# Side-chain swaps in a minibinder against a STAS/SEC14 protein

The target is a STAS/SEC14 domain-containing protein from unclassified candidate division Zixibacteria.

Target sequence: MSFSMNFTIDADQERRVIFSKIYGIWKEETAHEYHDEFMKVVQPLLTEKWVKLINLLNWKTSYPEMVAVIGEHINWCHTHNAVYSIYVVDNPITRNQLKRMIAHSDYPEECKIFASVSEADRFLKEKGF

Starting binder: NKDYKAMTPEQRKAEIAELKELYKALQQELAKLQRELAGAEPGSKEADDAEKFIGAIKAQMVQTKADLKFLYALQ

The two are predicted to dock like this:
Amino acid sequence: MSFSMNFTIDADQERRVIFSKIYGIWKEETAHEYHDEFMKVVQPLLTEKWVKLINLLNWKTSYPEMVAVIGEHINWCHTHNAVYSIYVVDNPITRNQLKRMIAHSDYPEECKIFASVSEADRFLKEKGF
Amino acid sequence: NKDYKAMTPEQRKAEIAELKELYKALQQELAKLQRELAGAEPGSKEADDAEKFIGAIKAQMVQTKADLKFLYALQ
């Protein structure tokens, strides 16, 4: 498990799911820090298929320069055996910003957006995670 | 980036509704940020962050309004 004032990253090794909660206002530096910590946490899962569930309900995306950094993070995940990137968001502004980040990536079809954690988790369980 | 002309009329109606919801949310956030800026000490990190967020919100409002205008013209 990795903690900061801006995020949490927790691995469920048995399910092969990375759970992450995102908080506050991010700068480009925060996005780089998140990716670095994410890579450390996910290491044990990289040899087989895994997924992530990212809770954005408390996130205020603020800086446009982050779009490319998060897009490349998504690319890294899906070139290292991620099958789904699942996002939970209910705020229209955050959802629109997330869609721009996803569109910057090469893996838009692997990214799914849900309005609640329960719907997102149900989707993953139905896919065998 | 979406091709609005390729959408069906029903898809365009749904997109208009989504963009209207987004625009309303952007207006509310702008007002909130402007109040935060007004209460912040000039030159502080709080003021600088608020100014950058205001700029980003205004840019999104401009794009959203342009998209709505384009979609309405297709009706």
């Amino acid at each position: 498990m990795s903690f900061s004032m801006n995020f949490t990253i927790d691995a469920d090794q048995e399910r092969r799911v990375i759970f992450s909660k995102i908080y506050g206002i991010w700068k480009e530096e925060t996005a780089h820090e998140y990716h670095d910590e994410f890579m450390k946490v996910v290491q044990p899962l990289l040899t087989e298929k895994w997924v992530k569930l990212i809770n954005l309900l408390n996130w205020k995306t603020s800086y446009p320069e982050m779009v490319a950094v998060i897009g490349e993070h998504i690319n890294w995940c899906h070139t290292h055996n991620a099958v789904y990137s699942i996002y939970v968001v209910d705020n229209p502004i955050t959802r629109n910003q997330l869609k721009r980040m996803i569109a910057h990536s090469d893996y838009p079809e692997e990214c799914k957006i849900f309005a609640s954690v329960s719907e997102a988790d149900r989707f993953l369980k139905e896919k065998g995670f | 980036n979406k091709d609005y002309k390729a959408m069906t009329p029903e898809q365009r109606k749904a997109e208009i509704a989504e963009l209207k919801e987004l625009y309303k949310a952007l207006q509310q956030e702008l007002a909130k940020l402007q109040r935060e800026l007004a209460g912040a000490e000039p030159g502080s990190k709080e003021a600088d962050d608020a100014e950058k967020f205001i700029g980003a919100i205004k840019a999104q409002m401009v794009q959203t309004k342009a998209d709505l205008k384009f979609l309405y013209a297709l009706q």

All structures here are computer models, and every effect on binding is predicted from them rather than measured.

## K32V and Q60H

Binder K32 sits near the target's similarly charged K60, while binder Q60 grazes target I93, N96, Q97 and R100. What do valine and histidine do in their places?

Prediction: The variant ranks below the start, which remains the working design. It finds no reliable placement on the target, so contacts cannot explain why.

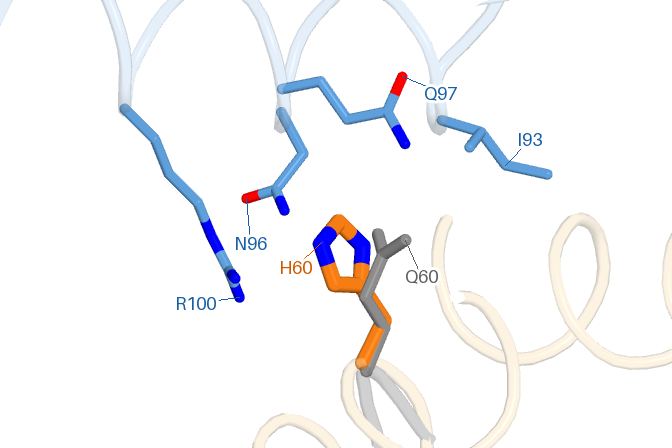
Q60H overlaid on the earlier pose near target I93, N96, Q97 and R100, with the old side chain gray, the new orange and target residues blue. Each close-up shows one of several predicted models, with close polar atoms joined by dashes; the text counts only contacts that most of the models share.

## E18D

In the binder's first helix, E18 forms a salt bridge with target K99. Does a shorter acid matter?

Prediction: The ranking is about level, and E18 stays. The binder shifts and D18 hardly reaches K99, suggesting that this bridge contributes little here.

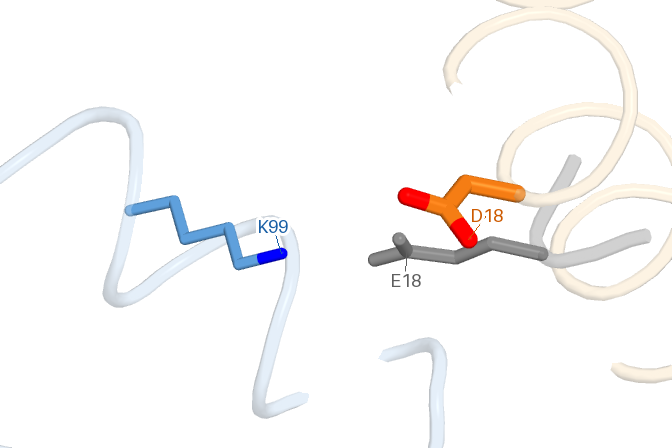
E18D beside target K99.

## E21R and A25F

Binder E21 and A25 both lean against target P92, and A25 also meets I93. What happens with a reversed charge at 21 and an aromatic ring at 25?

Prediction: This pair scores below the working design and is dropped. Phenylalanine may crowd the interface, but there is no dependable pose to check.

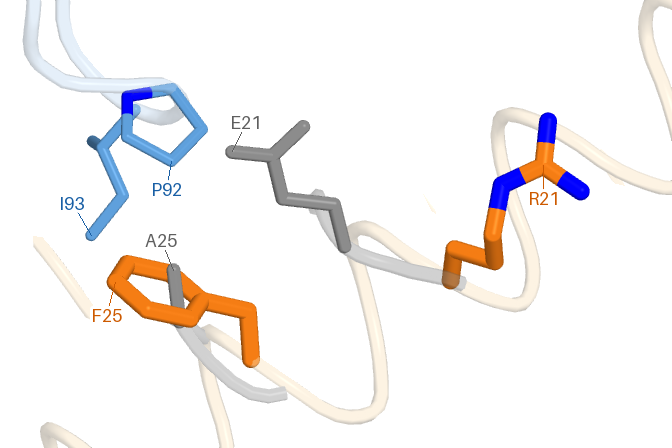
A25F and E21R near target P92 and I93.

## D49E

On the binder's second helix, D49 hydrogen-bonds to target Y63. How does a longer acid fare?

Prediction: Predicted binding is essentially unchanged, and D49 stays. E49 only skims target I25 and K60. The binder moves, bringing its F53 against K60 while loosening contact with target P92 and I93, so gains and losses may cancel.

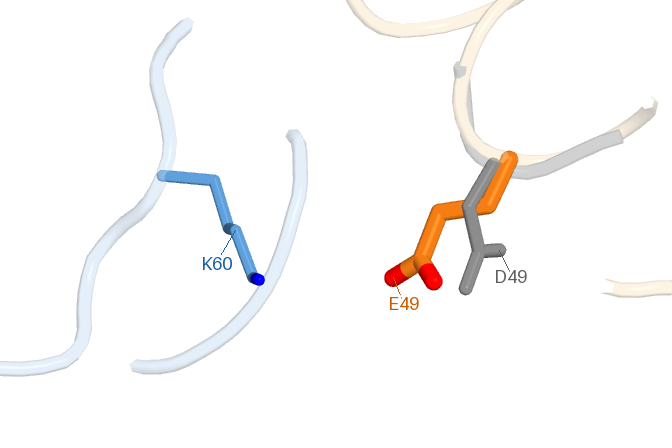
D49E near target K60, with the old binder overlaid on the new pose.

## E18Y and L22M

Binder E18 pairs with target K99, and binder L22 rests against target P92, I93 and N96. What if they become tyrosine and methionine?

Prediction: The variant is predicted to bind far more weakly and is set aside. Its placement is too uncertain to explain the loss, and neither swap can be singled out.

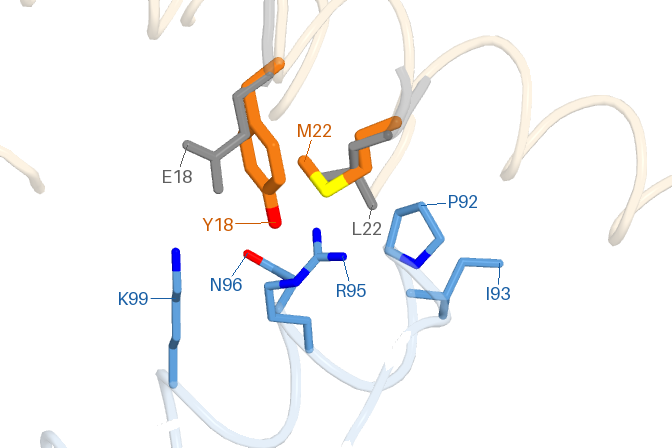
L22M and E18Y overlaid on the earlier pose near target P92, I93, R95, N96 and K99.

## K2I

K2, in the binder's opening loop, lies close to another positive charge, target K99. What does an uncharged isoleucine change?

Prediction: K2I ranks far higher and becomes the working design. I2 only brushes target R100 and A103, but the binder settles differently. Its F53, A56 and I57 gain contacts with target K60, Y63 and I93, respectively, and its K45 moves away from target K27. Some packing against target P92 and S62 is lost. Reduced charge repulsion and a better seated second helix probably explain the gain.

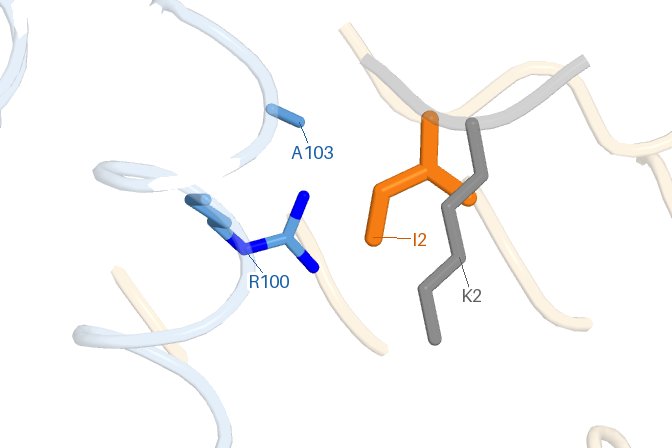
K2I near target R100 and A103, with the old binder overlaid on the new pose.

## L26Q and F53L

Binder L26 touches target I93, and binder F53 lies against target loop residues I25, K60 and T61. How do a polar glutamine and a smaller leucine compare?

Prediction: Predicted binding is stronger, and both swaps carry forward. Each keeps its partners. Binder K52 gains contact with target I25, binder L22 loses target P92, and binder Q60 moves a hydrogen bond from the target backbone at I93 to that at S62. Leucine may let the helix fit the loops better, though either swap could be responsible.

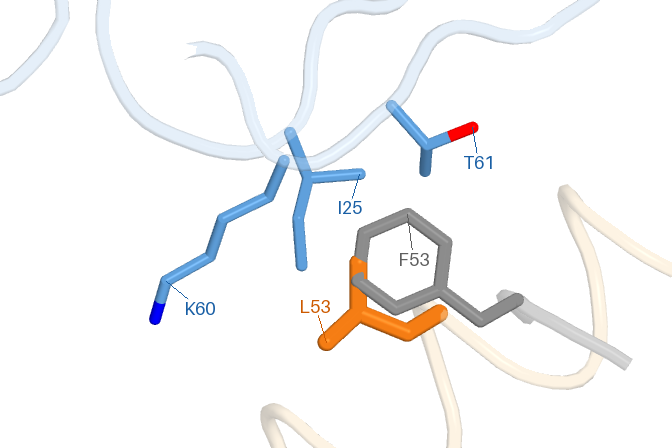
F53L against target I25, K60 and T61.

## L53K and A56T

Binder L53 now covers target I25, K60 and T61, while binder A56 nestles against target T61 and Y63. What do lysine and threonine bring?

Prediction: The pair ranks far worse and is discarded. K53 scarcely reaches I25, T56 has no stable partner, and binder K52 loses its backbone hydrogen bond to Y63. Added charge and bulk likely disrupt the close fit against the loops.

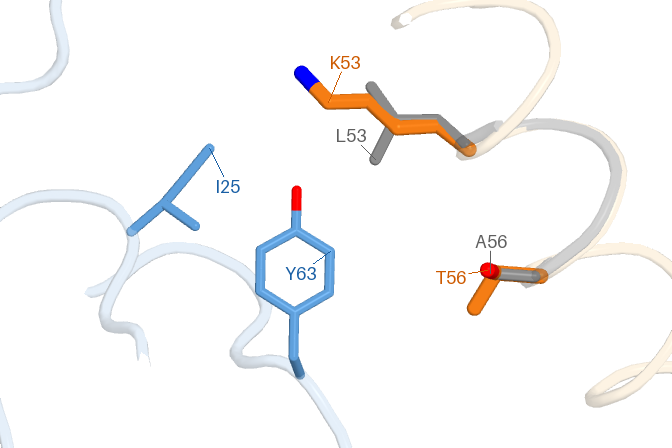
L53K and A56T near target I25 and Y63, with the old binder overlaid on the new pose.

## L53W and A59E

Along the helix from L53 and its loop contacts, binder A59 touches target P64. What about tryptophan at 53 and glutamate at 59?

Prediction: The variant scores below the working design, which stands. W53 keeps leucine's partners, but binder K52 loses target I25. E59 still meets P64 and sits near target E65, so repulsion between acids may contribute.

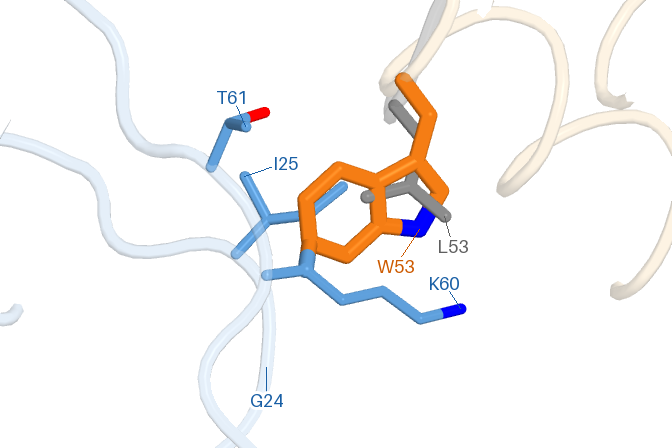
L53W beside target G24, I25, K60 and T61.

## L22F and Q60E

Binder L22 contacts target I93 and N96. Binder Q60 hydrogen-bonds to target T61 and the S62 backbone, and touches P64 and Q97. How do phenylalanine and glutamate fare?

Prediction: Predicted binding is far weaker, and neither is kept. No trustworthy pose emerges. Glutamate cannot donate hydrogen bonds as glutamine does, which might matter, but so might the bulk at 22.

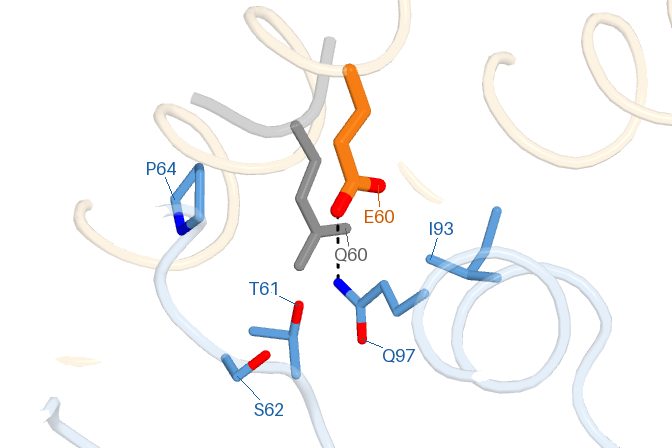
Q60E among target T61, S62, P64, I93 and Q97.

## Q60Y

What if binder Q60, with its bonds to target T61 and S62, becomes tyrosine and nothing else changes?

Prediction: Tyrosine ranks lower, so glutamine stays. Y60 hydrogen-bonds to S62 and lies against target Y63, P64 and Q97, but the T61 bond disappears. The compact amide seems better suited to this loop.

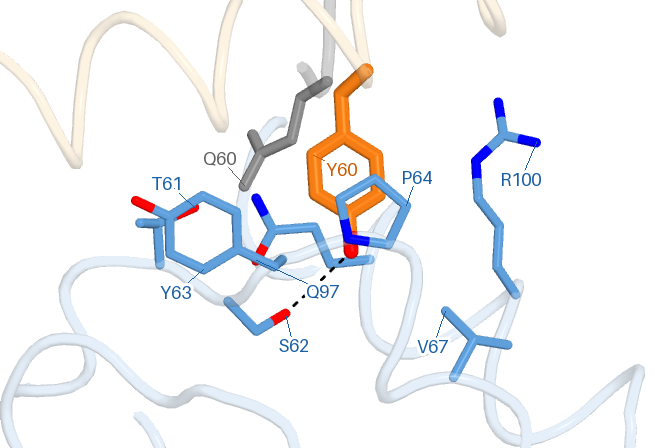
Q60Y among target T61, S62, Y63, P64, V67, Q97 and R100.

## D67E

Binder D67, late in the second helix, makes a salt bridge with target R100. Does one extra carbon make a difference?

Prediction: D67E scores far below the working design and is rejected. E67 holds no lasting target contact, although binder Q60 gains a hydrogen bond to target Q97. The bridge apparently depends on geometry as well as charge.

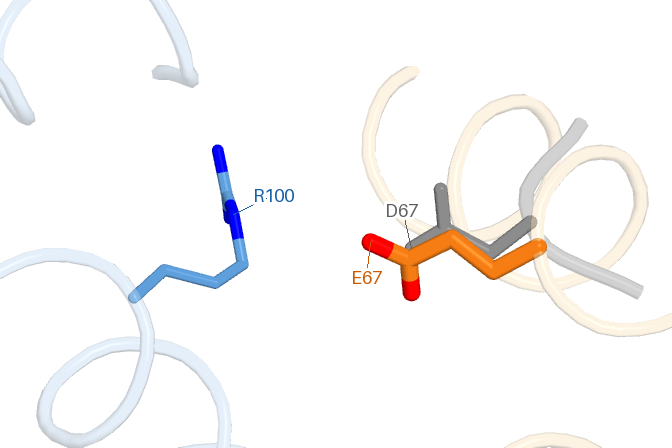
D67E beside target R100.

## A56T

Binder A56 sits against target T61 and Y63. What does threonine do here on its own?

Prediction: The variant is predicted to bind more weakly, and alanine remains. T56 meets target P64 instead, and binder K52 again loses its backbone bond to Y63. A branched side chain probably needs too much room. The larger drop alongside L53K suggests that lysine carries its own cost.

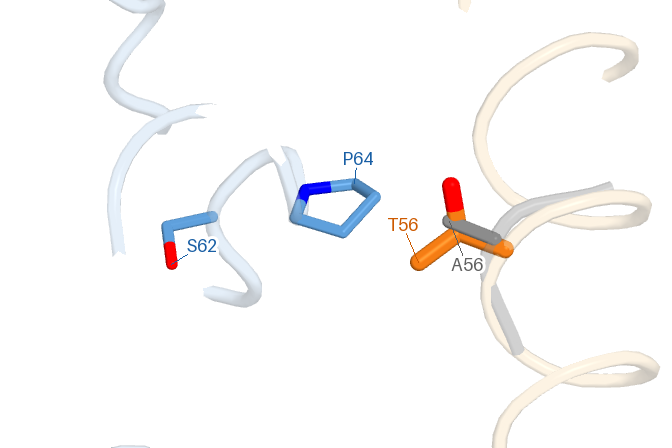
A56T near target S62 and P64, with the old binder overlaid on the new pose.

## E15V and I57Y

Binder E15 lightly touches target K99, and binder I57 presses against target I93. What follows from valine at 15 and tyrosine at 57?

Prediction: Together they rank far lower and are left behind. Tyrosine may be too large beside I93, but without a credible pose that remains a guess.

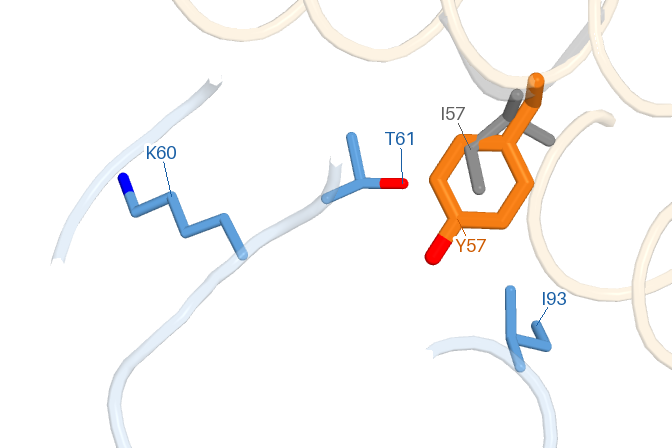
I57Y near target K60, T61 and I93.

## L22V and K52Y

Binder L22 meets target I93 and N96. Binder K52 touches target I25 and bonds through its own backbone to target Y63. How do valine and tyrosine compare?

Prediction: This variant scores above the working design and replaces it. V22 contacts target P92 and N96. Y52 lies against target I25, K27 and Y63 and hydrogen-bonds to the W26 backbone. Binder E15 gains a salt bridge to target K99, while binder D49 and A56 reach target I25 and S62, respectively. Tyrosine's ring and hydroxyl plausibly suit these loops, though its effect cannot be separated from valine's.

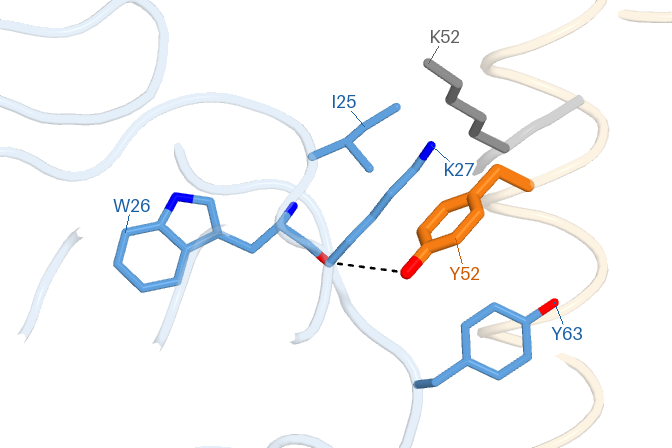
K52Y among target I25, W26, K27 and Y63.

## A25G

Binder A25 rests its methyl group on target I93. What happens without it?

Prediction: Glycine ranks worse, so alanine stays. G25 makes only faint contact with I93, and binder I57 loses that partner too. Lost packing and glycine's poor helix-forming tendency are both plausible causes.

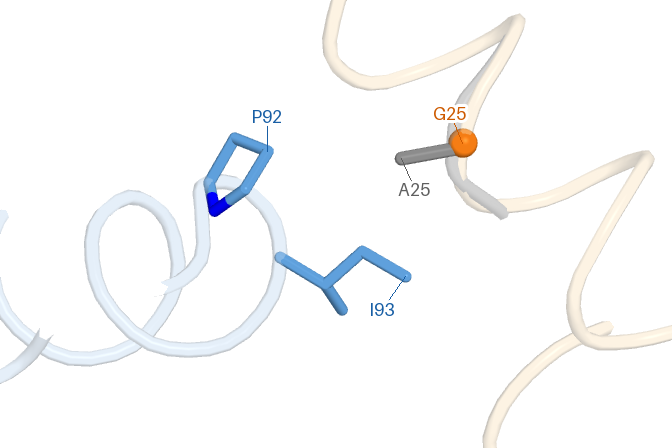
A25G beside target P92 and I93.

## A25I and A59W

Binder A25 touches target I93, and binder A59 touches target Y63 and P64. How do larger hydrophobic residues fare?

Prediction: Predicted binding is weaker, and both alanines remain. Binder I25 adds target P92 and W59 keeps alanine's partners. However, the binder's E15 salt bridge breaks, and its L53 and A56 lose target T61 and Y63, respectively. Extra bulk may pry neighbouring contacts apart.

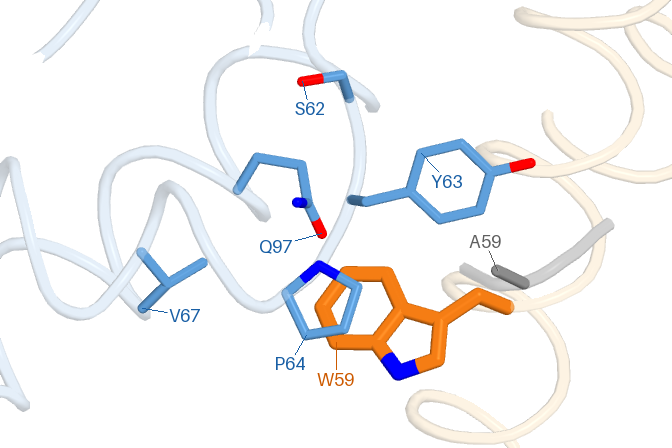
A59W near target S62, Y63, P64, V67 and Q97.

## The final design: K2I, L22V, L26Q, K52Y and F53L

The best design carries these five swaps, ranks far above the start and has a confidently modelled interface.

Final binder: NIDYKAMTPEQRKAEIAELKEVYKAQQQELAKLQRELAGAEPGSKEADDAEYLIGAIKAQMVQTKADLKFLYALQ

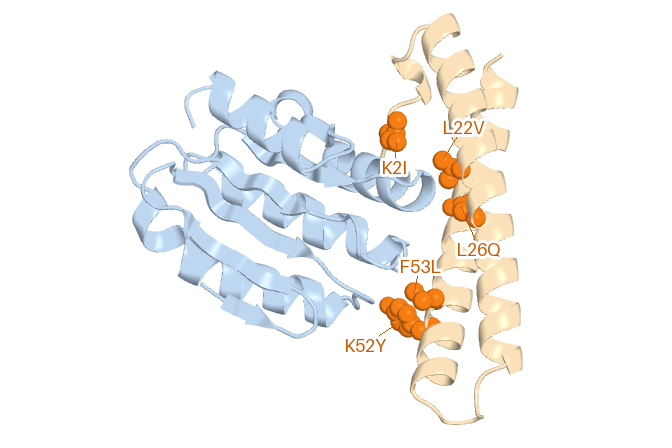
The final complex, with the target pale blue, the binder pale orange and side chains that differ from the start as orange spheres.

## What this target wants

The predictions favor a second helix fitted closely against the target's loops. On the binder, that means aromatic Y52 beside target I25, K27 and Y63, medium-sized hydrophobic residues at 53 and 57, and small alanines at 56 and 59. Binder Q60 supplies an amide for target T61 and S62, while binder Q63 and the short acid D67 engage target R100.

On the first helix, binder V22, A25, Q26 and E29 cover the target's P92, I93 and N96 patch. Target K99 is met by binder acids E15 and E18, and the predictions prefer uncharged isoleucine to lysine at binder position 2.

Single swaps argue against glycine at binder position 25, threonine at 56, tyrosine at 60 and especially glutamate at 67. Paired swaps suggest, less certainly, avoiding charge at 53 or 59 and large rings at 22, 25, 53, 57 or 59.